The target was the bacterial SsrA-binding protein.

Target sequence: MKVVAQNRRARFELEILDTLEAGIVLQGSEVKSLRAGQCEMVDGFVRVETGEAFMHKVRIAEYSHGGYSNHEPTRKRKLLVHKREADQLRVKMEEKGLTIVPLKIYFNEKGKVKVEIGIGRGKKAHDKRKATKDRETKREIDREMRRRR

Starting minibinder: MDFERFEELVERALEIIENGDDEEEFYDLLQELGQMLLESGDPDIEELGEKVIILWYKLDDPDYGPPDELDNEELIAKYFSMMEDYIERDSQ

Here is the predicted structure of the unmutated complex.
């Protein structure tokens, strides 16, 4: 697995309740740009339209050596999921407080581009503070255990 | 789209289909052909490209997308026939 890009803002702002893996329909110039790491996911979101999943507002830069044709960087892109997953996403999209976002895009072991999709909800300010404290407490415990060795 | 290269890749893929060898190369060709079709600028040809890419994903995971009445071998034959028709149309 080779990760091309991650949506760090989504993981900070959302509690991720579930994830699923999708294929994605890409032009050749888009795949070349992804191999070069040219992808920005921070504004991305996923919608289900007439039973099909689409990734919106993810930027894949134009490929600098893209001869005959190139792509529009933020075009809507079709995602490939299992039928049961498309039904799940449709239901979750209509549920208040839930957001569907792309979390990362990567090449799998067979060289195919995949997108990890997250179903999440907004974090409360209290929950964000707790996560920060838990990281600090864990570091303190780790230091103490090293000293006793 | 580089039409000369597209023709060459279609011819190579058809050769592999006939001989039954080089499965890994065939999968790579299928991906490239689908990506080229998506760059054609013709909506009907781009729709074919989308179907070819979907088939390419389904070869590893048959549960992607809605079920199809045609099996993978039948879909391959159908899509390559359509690619051959496209080549003949453009060779005028």
């Amino acid at each position: 697995m080779k990760v091309v890009a991650q949506n760090r803002r989504a993981r900070f702002e959302l509690e991720i309740l579930d994830t699923l893996e999708a294929g994605i329909v890409l032009q050749g110039s888009e795949v070349k740009s992804l191999r070069a790491g040219q992808c920005e996911m921070v504004d991305g979101f996923v919608r289900v339209e007439t039973g099909e999943a689409f990734m919106h507002k993810v930027r894949i830069a134009e490929y600098s050596h893209g001869g005959y044709s190139n792509h529009e960087p933020t075009r809507k892109r079709k995602l490939l999921v299992h039928k049961r997953e498309a039904d799940q996403l449709r239901v979750k999209m209509e549920e208040k407080g839930l957001t569907i976002v792309p979390l990362k895009i990567y090449f799998n072991e067979k060289g195919k581009v995949k997108v990890e999709i997250g179903i999440g909800r907004g974090k409360k300010a209290h929950d964000k503070r707790k996560a920060t404290k838990d990281r600090e407490t864990k570091r303190e415990i780790d230091r103490e255990m090293r000293r006793r060795r | 789209m580089d039409f000369e290269r597209f023709e060459e890749l279609v011819e190579r893929a058809l050769e592999i289909i006939e001989n039954g060898d080089d499965e890994e190369e065939f999968y790579d060709l299928l991906q490239e052909l689908g990506q080229m079709l998506l760059e054609s600028g013709d909506p009907d040809i781009e729709e074919l490209g989308e179907k070819v890419i979907i088939l390419w994903y389904k070869l590893d995971d048959p549960d992607y997308g809605p079920p199809d009445e045609l099996d993978n071998e039948e879909l391959i034959a159908k899509y390559f026939s359509m690619m051959e028709d496209y080549i003949e149309r453009d060779s005028q």

All structures and binding changes described here were computed predictions, and none was measured.

## Mutant 1: E50M+D60G

Incorporating E50M+D60G into the starting binder was predicted to reduce affinity sharply. Both substitutions removed acidic side chains from helix 3. Binder E50 had rested against target V25 and formed a salt bridge with K78, while binder D60 had paired with target K110 and K112. Neither methionine nor glycine can balance a lysine's charge, which may explain why the mutant could not be placed reliably on the target. The starting design remained the current lead.

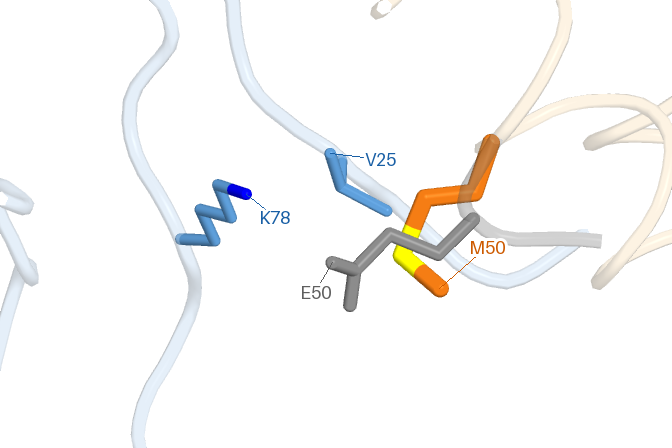
Binder substitution E50M beside target V25 and K78, with the old side chain gray, the new one orange and the target residues blue. Each close-up shows one of several predicted models, with close polar atoms joined by dashes; only those that persist from model to model count as bonds in the text.

## Mutant 2: I53R+D63S

With I53R+D63S, binding was expected to be severely compromised. In the current lead, I53 of helix 3 lay against target V25, and the loop residue D63 touched target H82. No dependable binding mode emerged for the mutant. Placing a charged arginine against a nonpolar valine was a plausible cause, although its effect could not be separated from that of the serine.

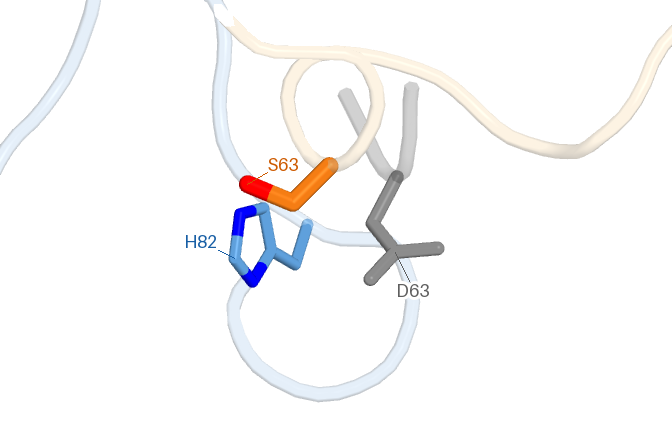
Binder D63S near target H82, with the mutant laid onto the earlier design's pose.

## Mutant 3: Q35N+W56Y+G65A

Carrying Q35N+W56Y+G65A, the binder was predicted to engage the target less readily. Yet N35 in helix 2 still met target Q27 and G28, Y56 in helix 3 kept its packing and backbone hydrogen bond with target K112, and A65 in the loop kept the main-chain bond to target V81. Binder E39 even added packing against target G28. The contacts did not explain the decline, and the mutant was set aside.

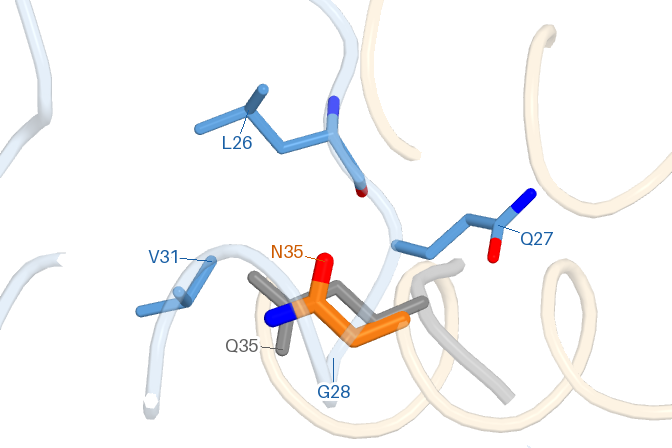
Binder Q35N beside target L26, Q27, G28 and V31.

## Mutant 4: L38K+E50R+Y57H

It seemed that L38K+E50R+Y57H left predicted affinity far lower. Binder L38, in helix 2, had covered target V25 and Q27. Binder Y57, in helix 3, had nestled among target G23, I24, L80, K112 and K114, hydrogen bonding to the backbones of I24 and V113. Histidine probably lacked the reach for those bonds, while the other substitutions put charge on a nonpolar contact and reversed the charge facing target K78. Any of these could have left the mutant without a well-defined position.

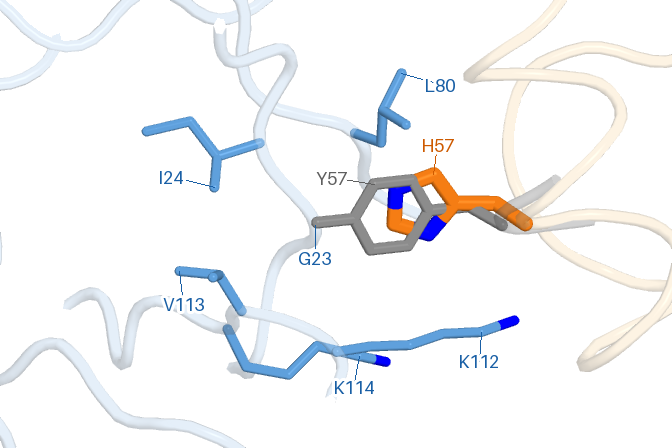
Binder Y57H among target G23, I24, L80 and K112 to K114, with the mutant laid onto the earlier design's pose.

## Mutant 5: M1L+E50K+D60E

Against the target, the M1L+E50K+D60E mutant performed far worse than the current lead in the predictions, and its placement was uncertain. Binder M1 had only grazed target Y68, and D60E preserved the charge that had paired with target K110 and K112, though on a longer side chain. E50K was the likeliest culprit, since it would turn the attraction to target K78 into repulsion.

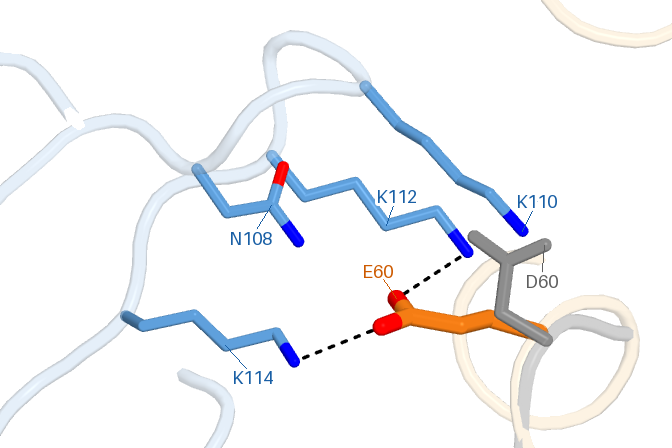
Binder D60E with target N108, K110, K112 and K114.

## Mutant 6: Q35A+Y64M+G65I

Modelled binding after Q35A+Y64M+G65I was much worse than that of the current lead, with no convincing arrangement of the complex. In the binder's loop, Y64 had lain across target L80, V81 and H82 and hydrogen bonded to K114, while binder G65 had bonded to the V81 main chain. Methionine offered neither ring nor hydroxyl, and the branched isoleucine may have strained the loop. Alanine also shortened the side chain that had met target Q27 and G28.

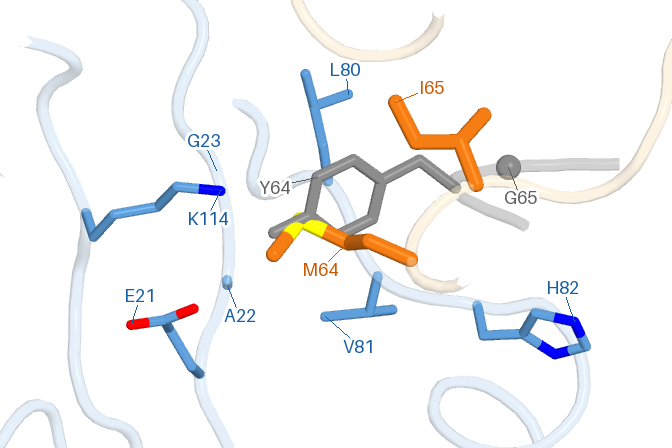
Binder Y64M+G65I near target E21 to G23, L80 to H82 and K114.

## Mutant 7: E39M+I53L+D63Y

Introducing E39M+I53L+D63Y greatly reduced the computed affinity. Binder E39, in helix 2, had hydrogen bonded to the backbone of target G28 and S29, a role well suited to a carboxylate. Methionine lost those bonds and lay against target Q27, S69 and N70. Binder L53 only brushed target V25 and L26, whereas isoleucine had packed against V25, and binder Y63 kept the contact with target H82. The lost bonds and looser packing were both plausible causes.

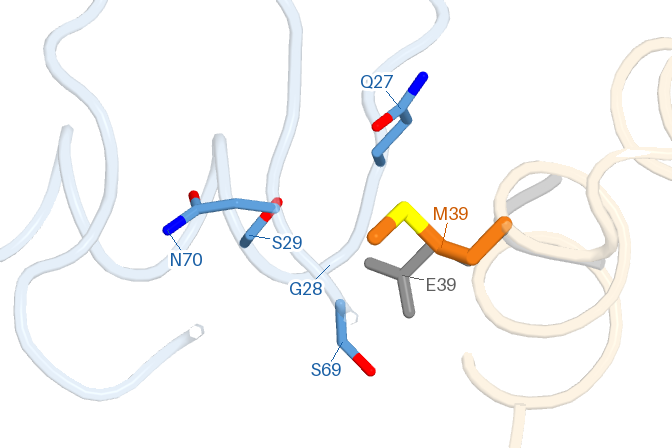
Binder E39M with target Q27, G28, S29, S69 and N70.

## Mutant 8: Q35E+E50L+D61P

With Q35E+E50L+D61P in place, binding was expected to be badly impaired, and no trustworthy complex was obtained. Leucine could not replace the salt bridge to target K78, and proline removed the loop aspartate that had hydrogen bonded to target H82. Binder position 35 also acquired a charge beside target Q27 and G28. Every replacement of E50, whether nonpolar or basic, had accompanied a large loss, although none was tested alone.

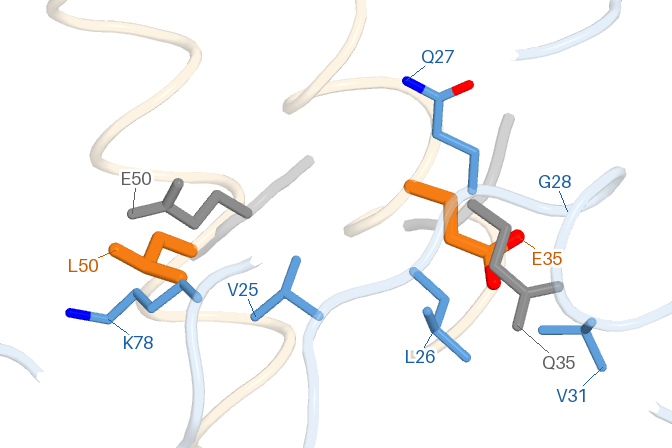
Binder Q35E+E50L near target V25 to G28, V31 and K78.

## Mutant 9: L38Y+I54T

Bearing L38Y+I54T, the binder was predicted to bind the target more readily. Y38 retained leucine's contacts with target V25 and Q27, extended to L26 and R75, and hydrogen bonded to R75. In helix 3, the smaller T54 still touched target L80. Elsewhere, binder D61 exchanged its contacts with target H82 for a salt bridge to K114. A broad ring with a polar tip seemed to suit the mixed surface facing position 38. This mutant became the current lead.

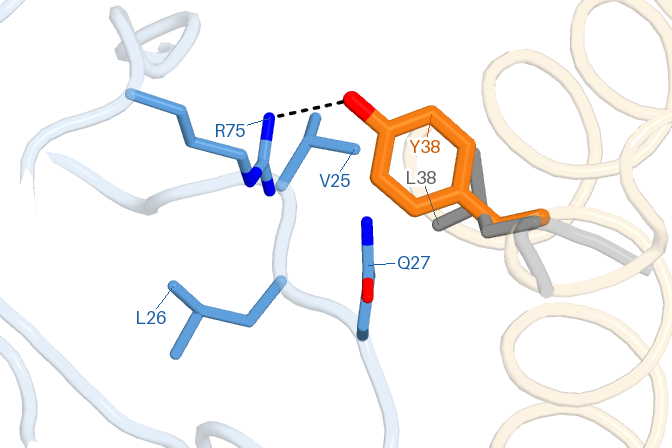
Binder L38Y with target V25, L26, Q27 and R75.

## Mutant 10: Y27E+G65Q

It appeared that Y27E+G65Q left predicted affinity higher. Binder Q65 preserved the main-chain bond to target V81 and added packing against K83, which binder P67 ceased to touch. Neighbouring Y64 gained packing and a hydrogen bond at the backbone of target G23. Binder position 27, in helix 2, made no persistent contact before or after, so the loop offered the more visible explanation. Both substitutions were carried forward.

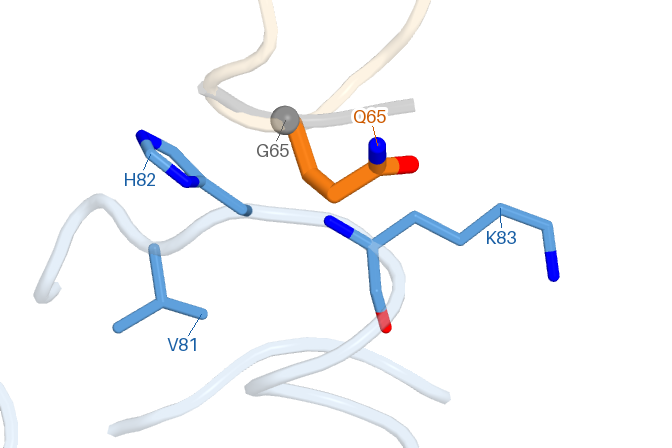
Binder G65Q beside target V81, H82 and K83.

## Mutant 11: L33M+Q35G+E47D

Against the target, the L33M+Q35G+E47D mutant was computed to perform better than the current lead. Where binder Q35 had simply leaned on target G28, glycine formed a hydrogen bond between the two backbones, perhaps because losing the side chain allowed a closer approach. Binder positions 33 and 47 had no lasting target contact in either form.

Binder E27 now formed a salt bridge with target K112, and binder E39 gained a further hydrogen bond to target S29, although binder Y38 lost its hold on target R75. All three substitutions entered the current lead.

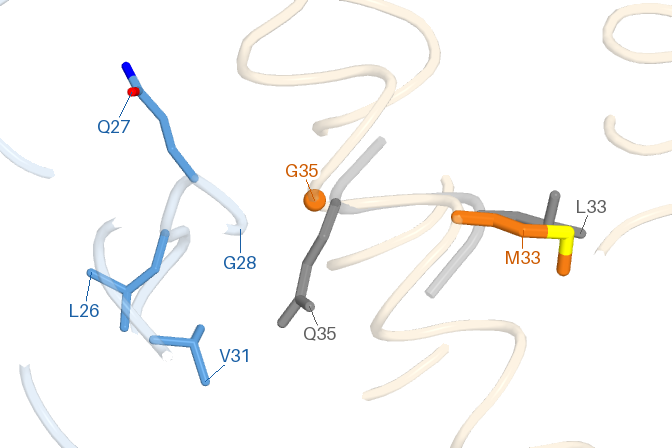
Binder Q35G+L33M with target L26, Q27, G28 and V31.

## Mutant 12: N19E+Y38L+I87V

Predicted binding after N19E+Y38L+I87V was worse than that of the current lead. Restoring leucine kept the contacts with target V25 and Q27 but gave up L26. Binder Y64 also lost its packing against target G23, while binder D60 gained some against target K112. Positions 19 and 87, in binder helices 1 and 4, made no regular contact with the target. The result therefore supported tyrosine at position 38 without isolating its effect.

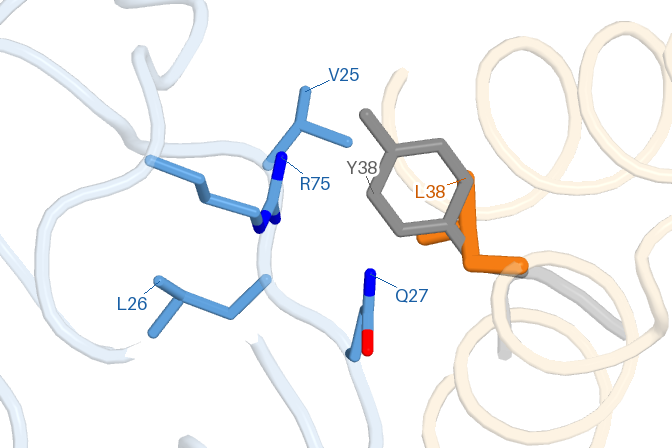
Binder Y38L with target V25, L26, Q27 and R75.

## Mutant 13: Y38N+E39K

Incorporating Y38N+E39K was predicted to cut affinity steeply. Binder N38 hydrogen bonded to the backbone of target L26 and still touched Q27, but the ring's packing against V25 and L26 was gone. Binder K39 reached target S69 and N70, bonding to the N70 backbone in place of G28 and S29. The new polar contacts apparently did not repay those lost, and the current lead stood.

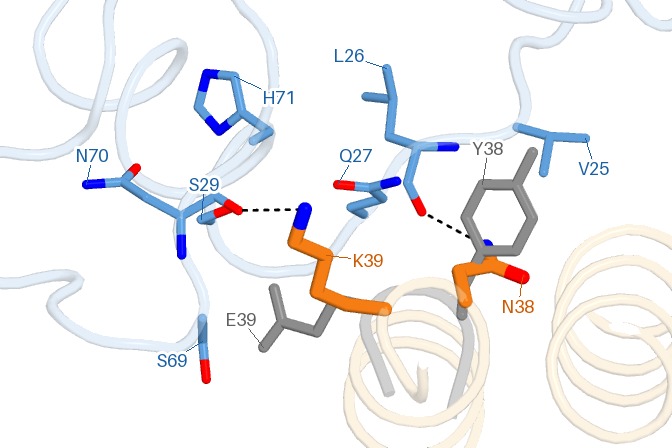
Binder E39K+Y38N near target V25 to Q27, S29 and S69 to H71.

## Mutant 14: L9M+W56N

With L9M+W56N, binding was expected to be essentially untouched. Binder N56 lost tryptophan's packing against target K112 but kept the hydrogen bond made through its own backbone, while position 9 in helix 1 made no sustained target contact. Binder E27 and D60 gained contacts around target K110 and K112, possibly offsetting losses at binder Y57, D61 and Y64. The large ring appeared dispensable here, but neither substitution was retained.

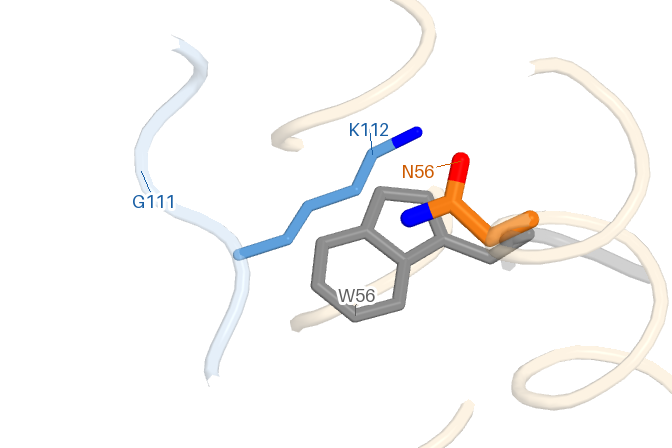
Binder W56N beside target G111 and K112.

## Mutant 15: E39F+Y64R

Carrying E39F+Y64R, the binder was predicted to bind far less readily. F39 spread over target V25, L26, Q27 and R75 but forfeited the bonds to G28 and S29. Binder R64 bonded to target E21, H82 and E85, abandoning tyrosine's contacts with G23, L80, V81 and K114. The whole binder shifted: its G35 lost the bond to target G28, its Y38 left target L26 and Q27, and its E50 approached the like charge of target E52. The original pair had probably helped to hold the interface in register.

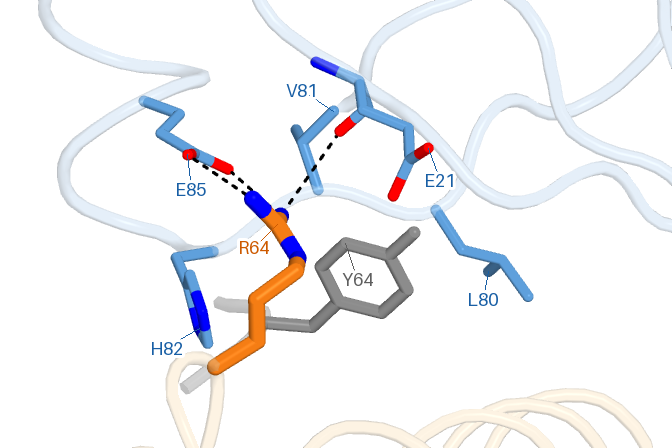
Binder Y64R with target E21, L80 to H82 and E85, the old binder laid onto the new pose.

## What the predictions favored

The best design overall was mutant 11, which carried Y27E+L33M+Q35G+L38Y+E47D+I54T+G65Q. It was predicted to bind far better than the starting design, and its interface was modelled with confidence.

Final sequence: MDFERFEELVERALEIIENGDDEEEFEDLLQEMGGMLYESGDPDIEDLGEKVITLWYKLDDPDYQPPDELDNEELIAKYFSMMEDYIERDSQ

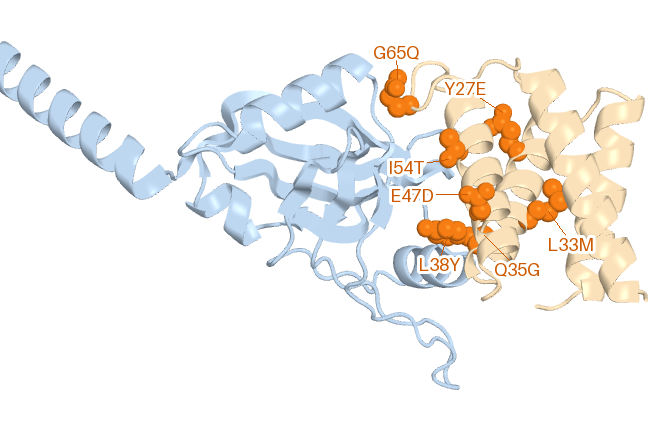
The whole final complex, with the target pale blue, the binder pale orange and the side chains that differ from the start as orange spheres.

Against the target's V25 to S29 stretch, the predictions favored a binder with glycine at 35 for a backbone bond, tyrosine at 38 and isoleucine at 53 for packing, and glutamate at 39 to accept hydrogen bonds. Binder tyrosines 57 and 64 combined packing and hydrogen bonding around target G23, L80 and K114, and glutamine at 65 reached target K83 while keeping the backbone bond to V81. Acidic binder residues at 27, 50, 60 and 61 complemented the target's lysines 78, 110, 112 and 114. Binder positions 54 and 56 tolerated smaller, polar side chains.

Because substitutions always came in groups, each preference remained an inference. The predictions argued most consistently against removing or reversing the charge of binder E39 or E50, and also against replacing Y57, Y64 or I53, even where a new side chain found other contacts.